The chemical problem at this site on a bacterial VapC family toxin was to cover a largely helical patch of aromatic and aliphatic side chains while accommodating the charged and polar groups around it. Burying greasy surface is generally favorable, but burying a polar group without a partner carries a cost.

Target sequence: MRYLLDTCVISEFTKPQPSPTVIQWLAAQDEFNLTLCTPTIYELKRGIERLEAGKRKTFLQLWLENNVIERFEQRLYNIDADVALCWGEMQSKLERVGKPMPVLGSLIAATAIFHDLTLVTRNIKDFEISGVKLFNPWDIYPPYGGLTYGG

Starting binder, a 64-residue miniprotein: MKREILSRFLRLVSEFRRSGGRDEELVREIRRLYYEIKRDPGLRSILWIVEIQYFLVEEEFDSQ

Backbone model:
Amino acid sequence: MRYLLDTCVISEFTKPQPSPTVIQWLAAQDEFNLTLCTPTIYELKRGIERLEAGKRKTFLQLWLENNVIERFEQRLYNIDADVALCWGEMQSKLERVGKPMPVLGSLIAATAIFHDLTLVTRNIKDFEISGVKLFNPWDIYPPYGGLTYGG
Amino acid sequence: MKREILSRFLRLVSEFRRSGGRDEELVREIRRLYYEIKRDPGLRSILWIVEIQYFLVEEEFDSQ
Repeated sequence: MRYLLDTCVISEFTKPQPSPTVIQWLAAQDEFNLTLCTPTIYELKRGIERLEAGKRKTFLQLWLENNVIERFEQRLYNIDADVALCWGEMQSKLERVGKPMPVLGSLIAATAIFHDLTLVTRNIKDFEISGVKLFNPWDIYPPYGGLTYGG
Repeated sequence: MKREILSRFLRLVSEFRRSGGRDEELVREIRRLYYEIKRDPGLRSILWIVEIQYFLVEEEFDSQ
């Protein structure tokens, strides 16, 4: 199964205490099955550039260039003509029912739909109307056969 | 395997933060594990995750 990682998944790494569930899920995947799209690069870059000048900002700039963009070079999807056509069709349908998506989210969803990817995100509700396949690694819940899960 | 090493790394980082960012012994343990991960080609797929967390640990320790 191939996945498109939403920006919130990548941003989890920058937290002092990232979700172990999300990080372990990422580590369990075959790296070849993980992809990004350029709207996510835009959001990451914008967030980094808003930081105050200093060692942290400099590190994150290099990390984005060297550890994200370079690593995903062969697995980084552009908003090309094919994706743009998918995006226009998707958003037009949503507009007809009065529920257009915000631009960046709609681009991410359209990328996932066109390439038949499962979109990995915490923001399930933001994307449901698009019809994209969704997975929330924050909500991994193991089954308990016959046992009461109690405090 | 990758999941076990990553879990150990994240536990050490969590312990370091609970100690108030000042426990030199924990920083040394985190540092050793980071370089173990960095040297192992079989662990390269988690390095991009580990590297940013390691930077934050060293940054916090240096600010003490």

All structures here were computed, and each effect on binding is a prediction from how the modelled interface was judged, not a measurement.

The binder's third helix laid Trp48, Ile49, Ile52 and Phe55 across a target surface that included Phe13, Phe59, Trp63 and Phe72. Its first helix ran past target Pro16, Ile23 and Gln24. Mutations below always refer to the binder, and the starting design was the first running best.

## Design 1

Relative to the running best, R3L, R44I, E51A and F55W made the predicted interaction with the target weaker. The binder's backbone hydrogen bonds from positions 3 and 44, to target Gln24 and Arg71, disappeared, and Ala51 could not replace the bond from Glu51 to target Asn67. The bulkier Trp55 kept target Phe59 but lost Arg56, whose salt bridge with binder Glu59 also broke.

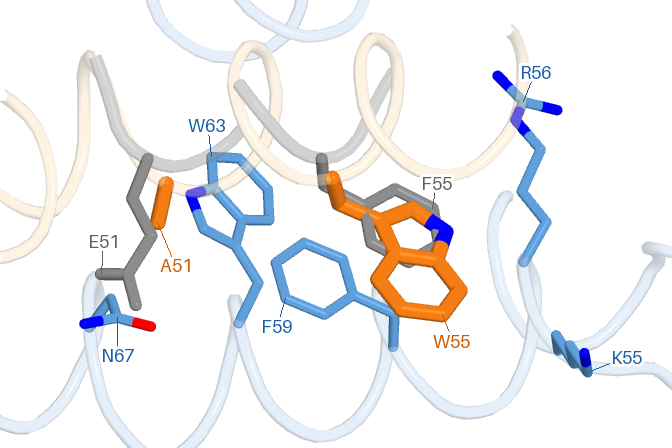
F55W and E51A near target Arg56, Phe59 and Asn67, with old side chains gray, new ones orange and target residues blue. These views use one predicted model apiece and draw its polar contacts as dashes; the text goes by what most predictions agree on, which may be fewer bonds.

## Design 2

S7A, W48F, I49V and I52L weakened the modelled association with the target. Phe48, smaller than tryptophan, gained target Leu26 and Asn67 but gave up Phe13, Val68 and Arg71. Val49 no longer reached target Ile23, Leu52 kept isoleucine's partners, and Ala7 lost a marginal contact. Trimming neighboring hydrophobic side chains together may have left the patch underfilled.

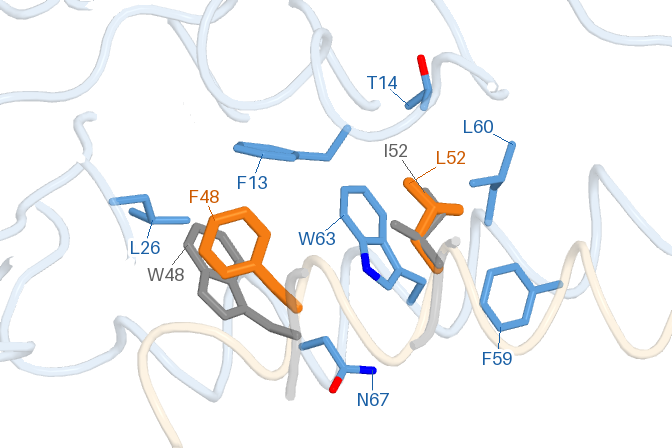
W48F and I52L among target Phe13, Leu26, Phe59 and Trp63.

## Design 3

For S45N with I52L, predicted binding was down. Asn45 still rested against target Glu31, and Leu52 still met Phe13, Thr14, Phe59 and Trp63, so their own contacts did not explain the result. Nearby, binder Ile49 lost target Ile23 and binder Glu51 lost its bond to Asn67, perhaps reflecting a small change in how the helix sat.

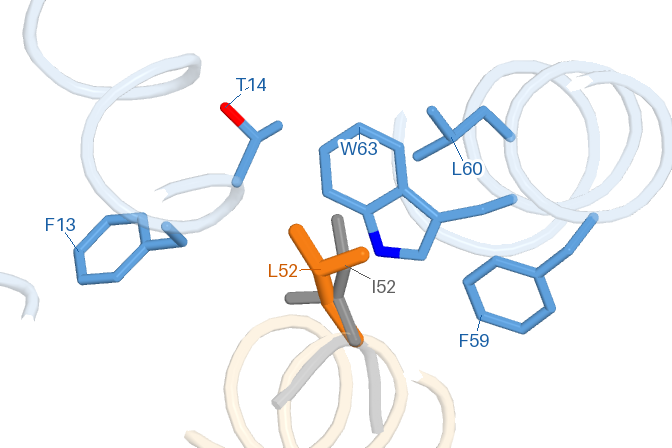
I52L beside target Phe13, Thr14, Phe59 and Trp63.

## Design 4

The computed outcome of K2F, R3S, I49R and E59Q was a large loss of engagement. The complex could not be placed reliably, so the new contacts were unknown. Plausibly, Arg49 forced a charge against target Phe13 and Ile23, while neutral Gln59 could not preserve the salt bridge to target Arg56.

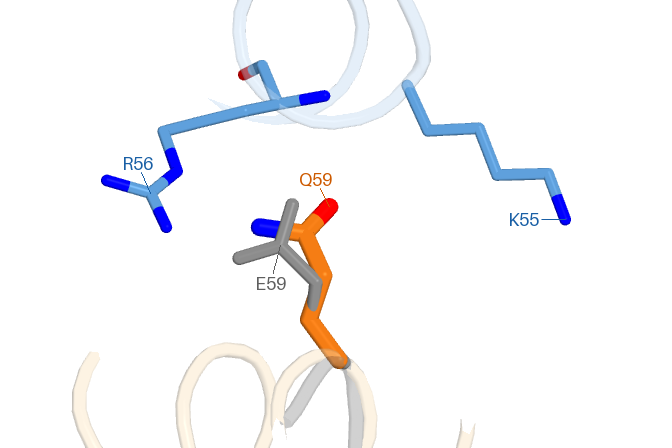
E59Q near target Lys55 and Arg56, with the variant laid onto the earlier design's pose.

## Design 5

V13N, L47A, Q53Y and F55M were predicted to disfavor complex formation strongly. Tyr53 lay against target Phe13 and Pro18 but lacked glutamine's hydrogen bonding to the backbone of Phe13 and Lys15. Flexible Met55 kept target Phe59 and lost Arg56, while Asn13 and Ala47 gave up light contacts. The damage could not be assigned to any one mutation.

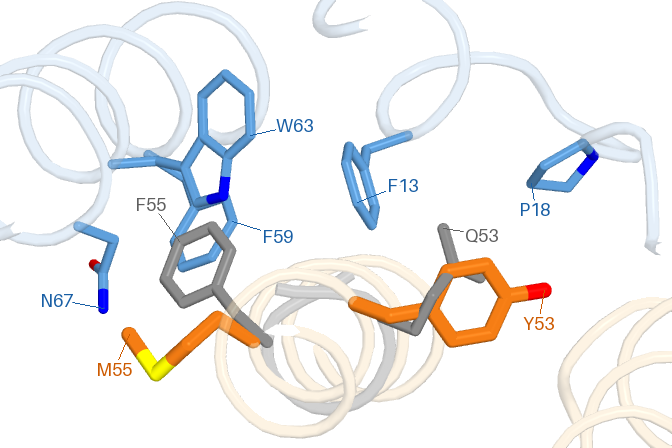
Q53Y and F55M near target Phe13, Pro18 and Phe59, with the old binder laid onto the new pose.

## Design 6

R3S, R44H, W48N and E59Y made the predicted interaction far weaker than that of the running best. No trustworthy arrangement emerged. Trp48 had spanned target Ile10, Phe13, Val68, Arg71 and Phe72, a surface that small, polar asparagine would be unlikely to cover. Tyr59 also removed the charge that had paired with target Arg56.

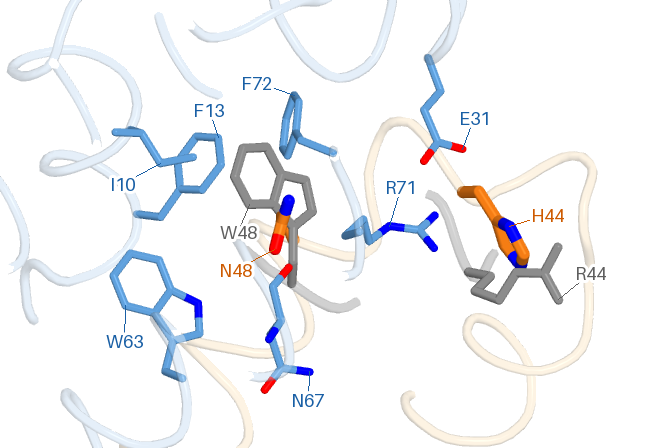
W48N and R44H near target Phe13, Glu31, Arg71 and Phe72.

## Design 7

E51L and Q53I left the modelled association about unchanged, and were not carried forward. Leu51 traded a hydrogen bond to target Asn67 for nonpolar contact with Phe59. Ile53 gave up glutamine's bonds to the target backbone and only grazed Phe13, Pro18 and Ile23, while binder Trp48 gained contact with Trp63. Added hydrophobic burial may have offset the polar losses.

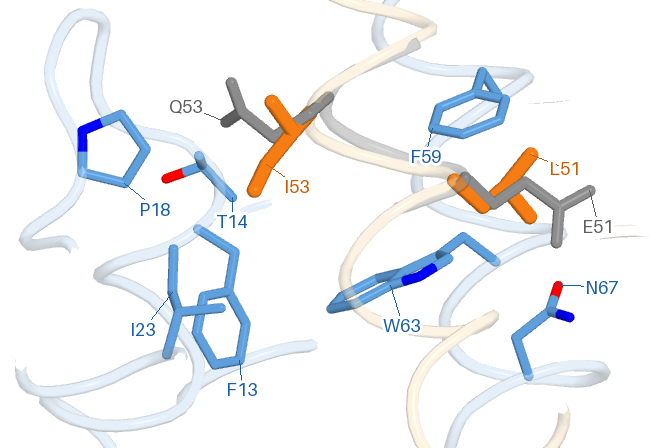
Q53I and E51L near target Phe13, Pro18, Phe59 and Asn67.

## Design 8

With W48Y and I52L, the computed call on binding was down. Tyr48 touched target Phe13, Asn67 and Arg71 but missed Ile10, Val68 and Phe72, suggesting that a single ring with a polar tip filled this space less well than indole. Leu52 again kept the same neighbors, and binder Glu51 lost its bond to target Asn67.

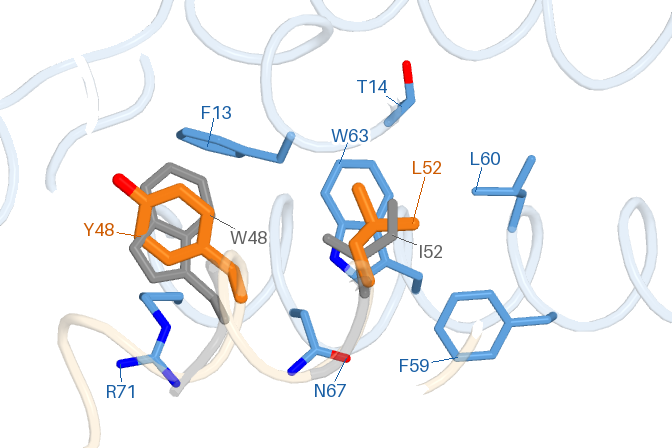
W48Y and I52L among target Phe13, Trp63, Asn67 and Arg71.

## Design 9

The predicted outcome of S14H, R17K, L47I and E59K was a loss. His14 found target Leu147 and hydrogen-bonded to Tyr149, but Lys17 loosened the hold on target Pro16, and Ile47 remained peripheral. Lys59 replaced the salt bridge to target Arg56 with a like charge, which may have outweighed the new contacts.

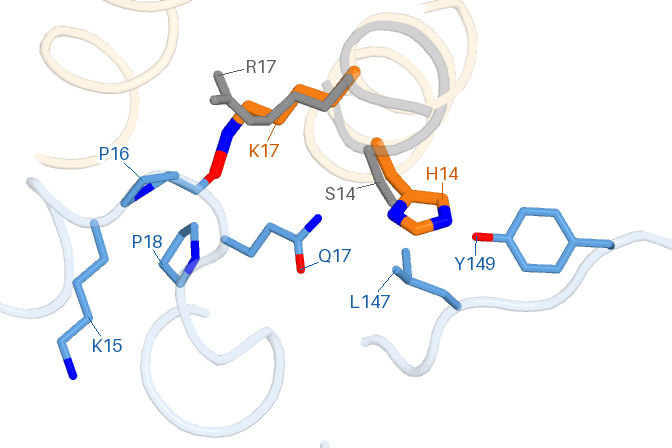
R17K and S14H near target Pro16, Gln17, Leu147 and Tyr149.

## Design 10

S45E, E51Y, I52H and F55M were expected to disfavor the complex heavily. The modelled placement was too uncertain to yield contacts. On chemical grounds, Glu45 would face the like charge of target Glu31, and His52 would put a polar ring where isoleucine had nestled among target Phe13, Phe59 and Trp63.

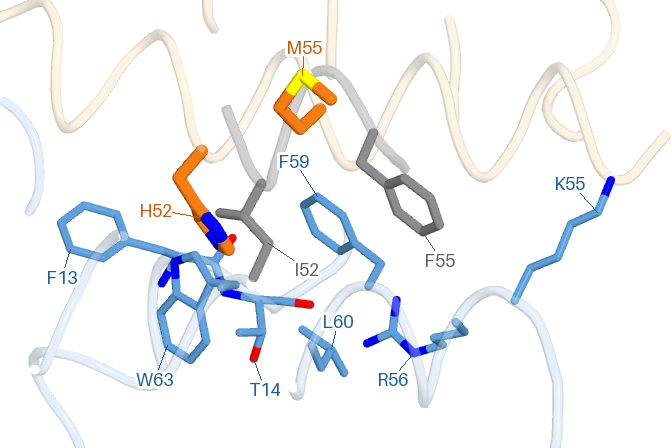
I52H and F55M near target Phe13, Arg56, Phe59 and Trp63.

## Design 11

Relative to the running best, R17Y and I52F made the computed interaction weaker. Phe52 reached target Leu60 and kept Thr14 and Phe59, but lost Phe13 and Trp63, so a rigid ring apparently fitted differently without fitting better. Tyr17 only brushed target Pro16, against which arginine had rested.

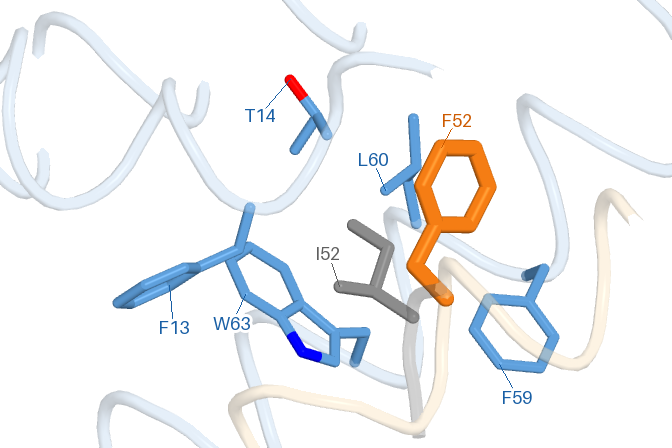
I52F among target Phe13, Phe59, Leu60 and Trp63.

## Design 12

R44E and S45I strengthened the predicted association, and this design became the running best. Glu44 kept the backbone hydrogen bond to target Arg71. Its negative charge may have suited that neighbor better, although no salt bridge appeared. Ile45 made light contacts with target Leu26, Ala27, Leu34 and their polar neighbors.

Binder Trp48 now hydrogen-bonded to the backbone of target Asn67 and lost its bond to Trp63, Ile49 gained target Ala27, and Glu51 lost its bond to Asn67. Neither mutation could be credited alone.

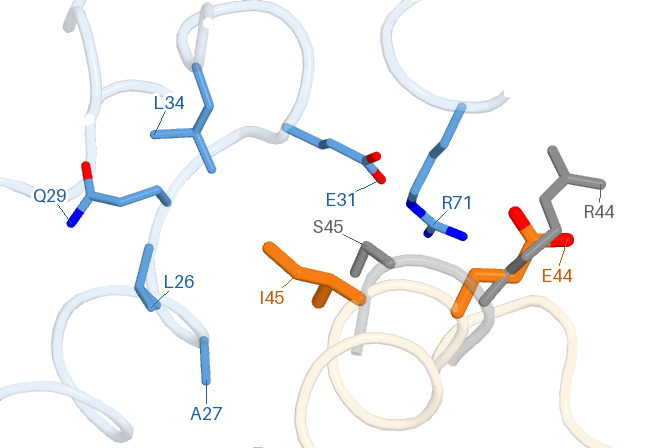
S45I and R44E near target Leu26, Ala27, Glu31 and Arg71.

## Design 13

For L6H, E44G, F55Y and E59D, predicted binding was sharply down. His6 lost leucine's close fit against target Ile23 and Gln24. Asp59 kept the negative charge but lost the salt bridge to target Arg56, probably because it was too short. Tyr55 bonded to the backbone of target Lys55, and Gly44 retained the bond to Arg71, though glycine tends to destabilize helices.

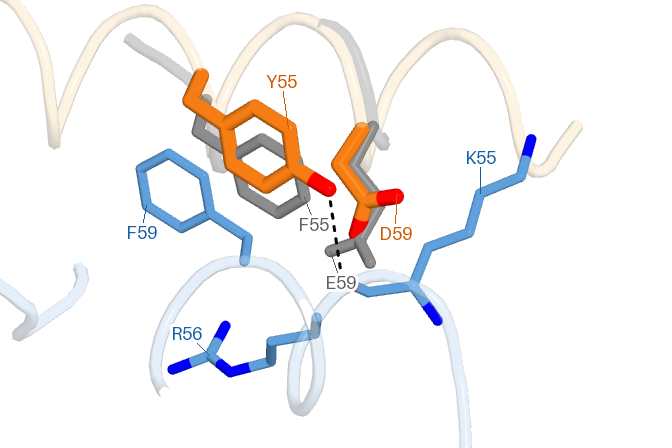
F55Y and E59D beside target Lys55, Arg56 and Phe59.

## Design 14

The modelled outcome of E25R and I52L was a large loss of engagement. Position 25, on the binder's second helix, had no persistent target contact before or after. Leu52 exchanged target Leu60 for Phe13 and Phe59, while binder Leu6 and Ser7 lost target Gln24. These shifts did not clearly explain so large a drop.

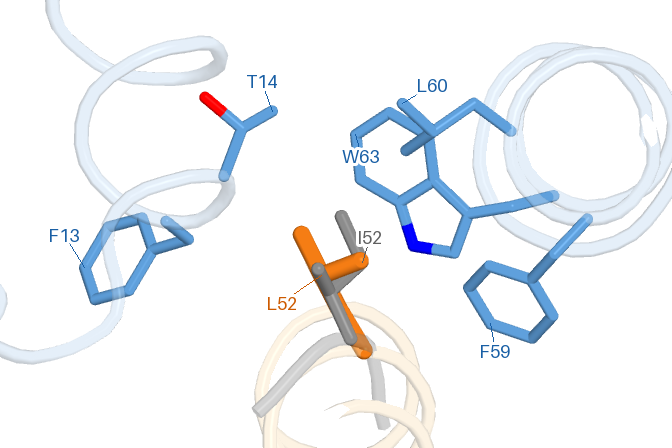
I52L among target Phe13, Phe59, Leu60 and Trp63.

## Design 15

E51D and I52L were predicted to disfavor complex formation strongly. Asp51, like glutamate, only skimmed target Phe59 and Asn67. Leu52 made the same exchange as in design 14, and the binder's first helix again loosened from target Gln24. Every design containing I52L had fared worse, hinting that isoleucine's branching mattered, but the mutation was never tested alone.

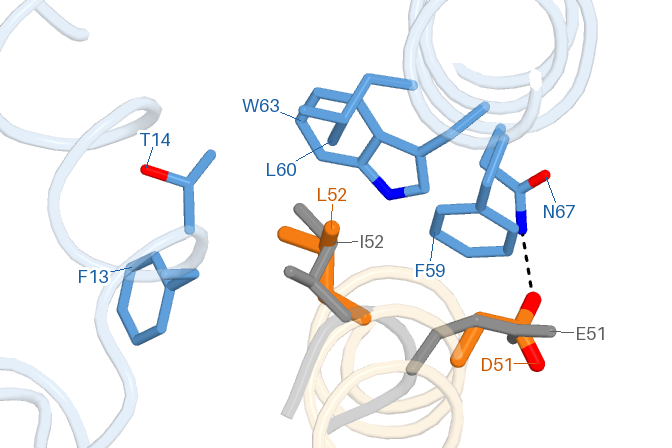
I52L and E51D near target Phe59, Leu60, Trp63 and Asn67.

## Design 16

R3K, S7T, S14T and E44T made the predicted interaction weaker than that of the running best. Lys3 left target Gln24 for the backbone of Gly151, Thr7 lost serine's hydrogen bond to Gln24, and Thr14 made no lasting contact. Thr44 bonded to target Glu31 and rested against Arg71. Even conservative substitutions seemed able to unsettle the first helix.

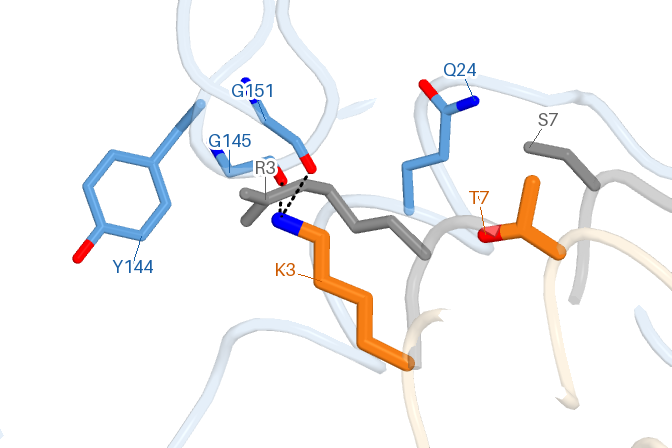
R3K and S7T near target Gln24, Tyr144 and Gly151.

## Design 17

R18D and W48Y greatly weakened the computed association. Binder position 18 had no stable target contact in either form. Tyr48 hydrogen-bonded to target Glu31 but lost Ile10 and the bond to the Asn67 backbone. As in design 8, tyrosine appeared to be an incomplete substitute for the larger indole.

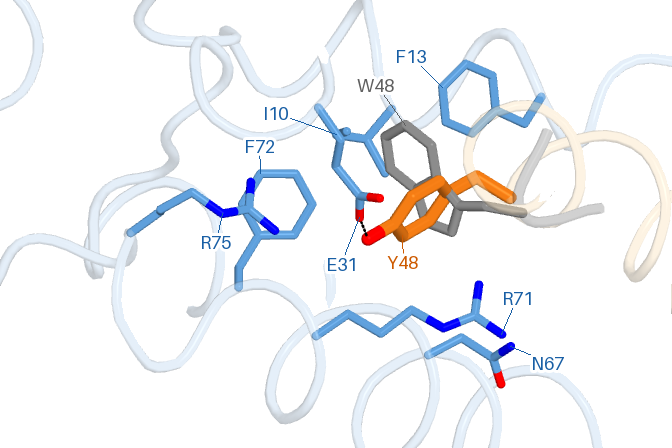
W48Y among target Ile10, Phe13, Glu31, Asn67 and Phe72.

## Design 18

For R18D, E36A, I46V and I49V, predicted binding was up, and this design became the running best. Val49 retained target Phe13, Ile23 and Leu26, while both new valines eased away from Ala27. Binder Leu10 gained target Pro20 and Ile52 gained Phe13, so the smaller side chains may have let the helices settle. Asp18 just reached target Gln17, and Ala36 lay outside the interface.

I49V and R18D had each appeared in a losing design, a reminder that a group's outcome need not hold for each member.

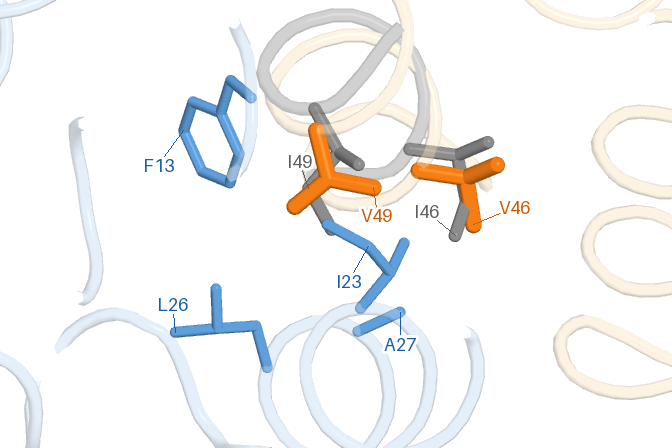
I49V and I46V near target Phe13, Ile23, Leu26 and Ala27.

## Design 19

The predicted outcome of R3L, L6K, R17F and E59R was a large loss. The binder shifted on the target, and Leu3 lost target Gln24 and Tyr144. Lys6 abandoned target Ile23 for the Ala27 backbone, while Phe17 moved from Pro16 to Pro18 and Ile23. Arg59 could not form the salt bridge with target Arg56, and binder Glu44 ended up near the like-charged target Glu31.

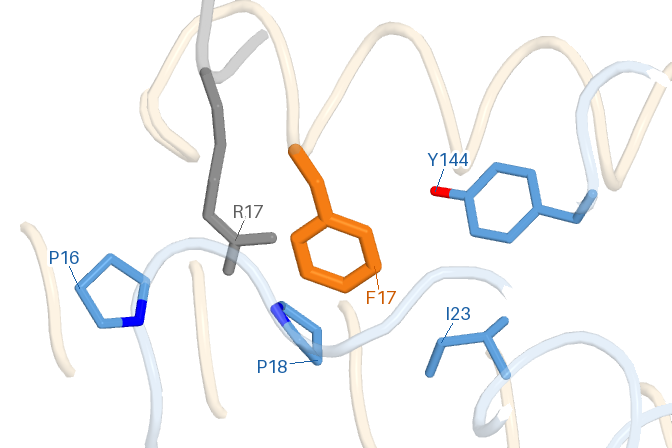
R17F near target Pro16, Pro18 and Ile23, with the old binder laid onto the new pose.

## What this target wants from a binder

Design 18 was the best overall, carrying R18D, E36A, R44E, S45I, I46V and I49V. Its interface was modelled with confidence, and its predicted binding was far better than that of the starting design.

Final sequence: MKREILSRFLRLVSEFRDSGGRDEELVREIRRLYYAIKRDPGLEIVLWVVEIQYFLVEEEFDSQ

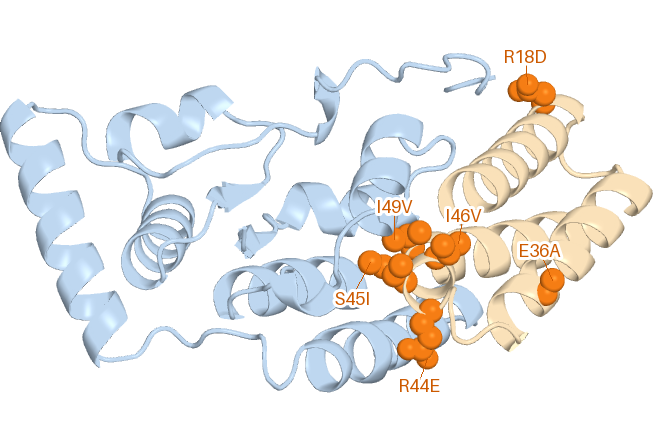
The whole final complex, with the target pale blue, the binder pale orange and side chains that differ from the start as orange spheres.

The predictions favored a hydrophobic core on the binder's third helix: tryptophan at 48 against target Ile10, Phe13, Arg71 and Phe72, a compact aliphatic residue at 49, and isoleucine at 52 among target Phe13, Phe59 and Trp63. Glu44 and Ile45 were favored as a pair at one end. At the other, the best design kept Phe55 against target Phe59, and Glu59, with the charge and reach to pair with target Arg56. Binder positions 51 and 53 tolerated a joint change to hydrophobic residues, without gain.

On the first helix, the predictions favored keeping Leu6 and Leu10 over target Ile23, Arg3 and Ser7 beside Gln24, and Arg17 against Pro16. Because mutations always came in groups, these preferences remained inferences. The changes to avoid, as modelled, were smaller side chains at 48, leucine or rings at 52, charged or polar groups at 6 and 49, and a shortened, neutral or positive side chain at 59.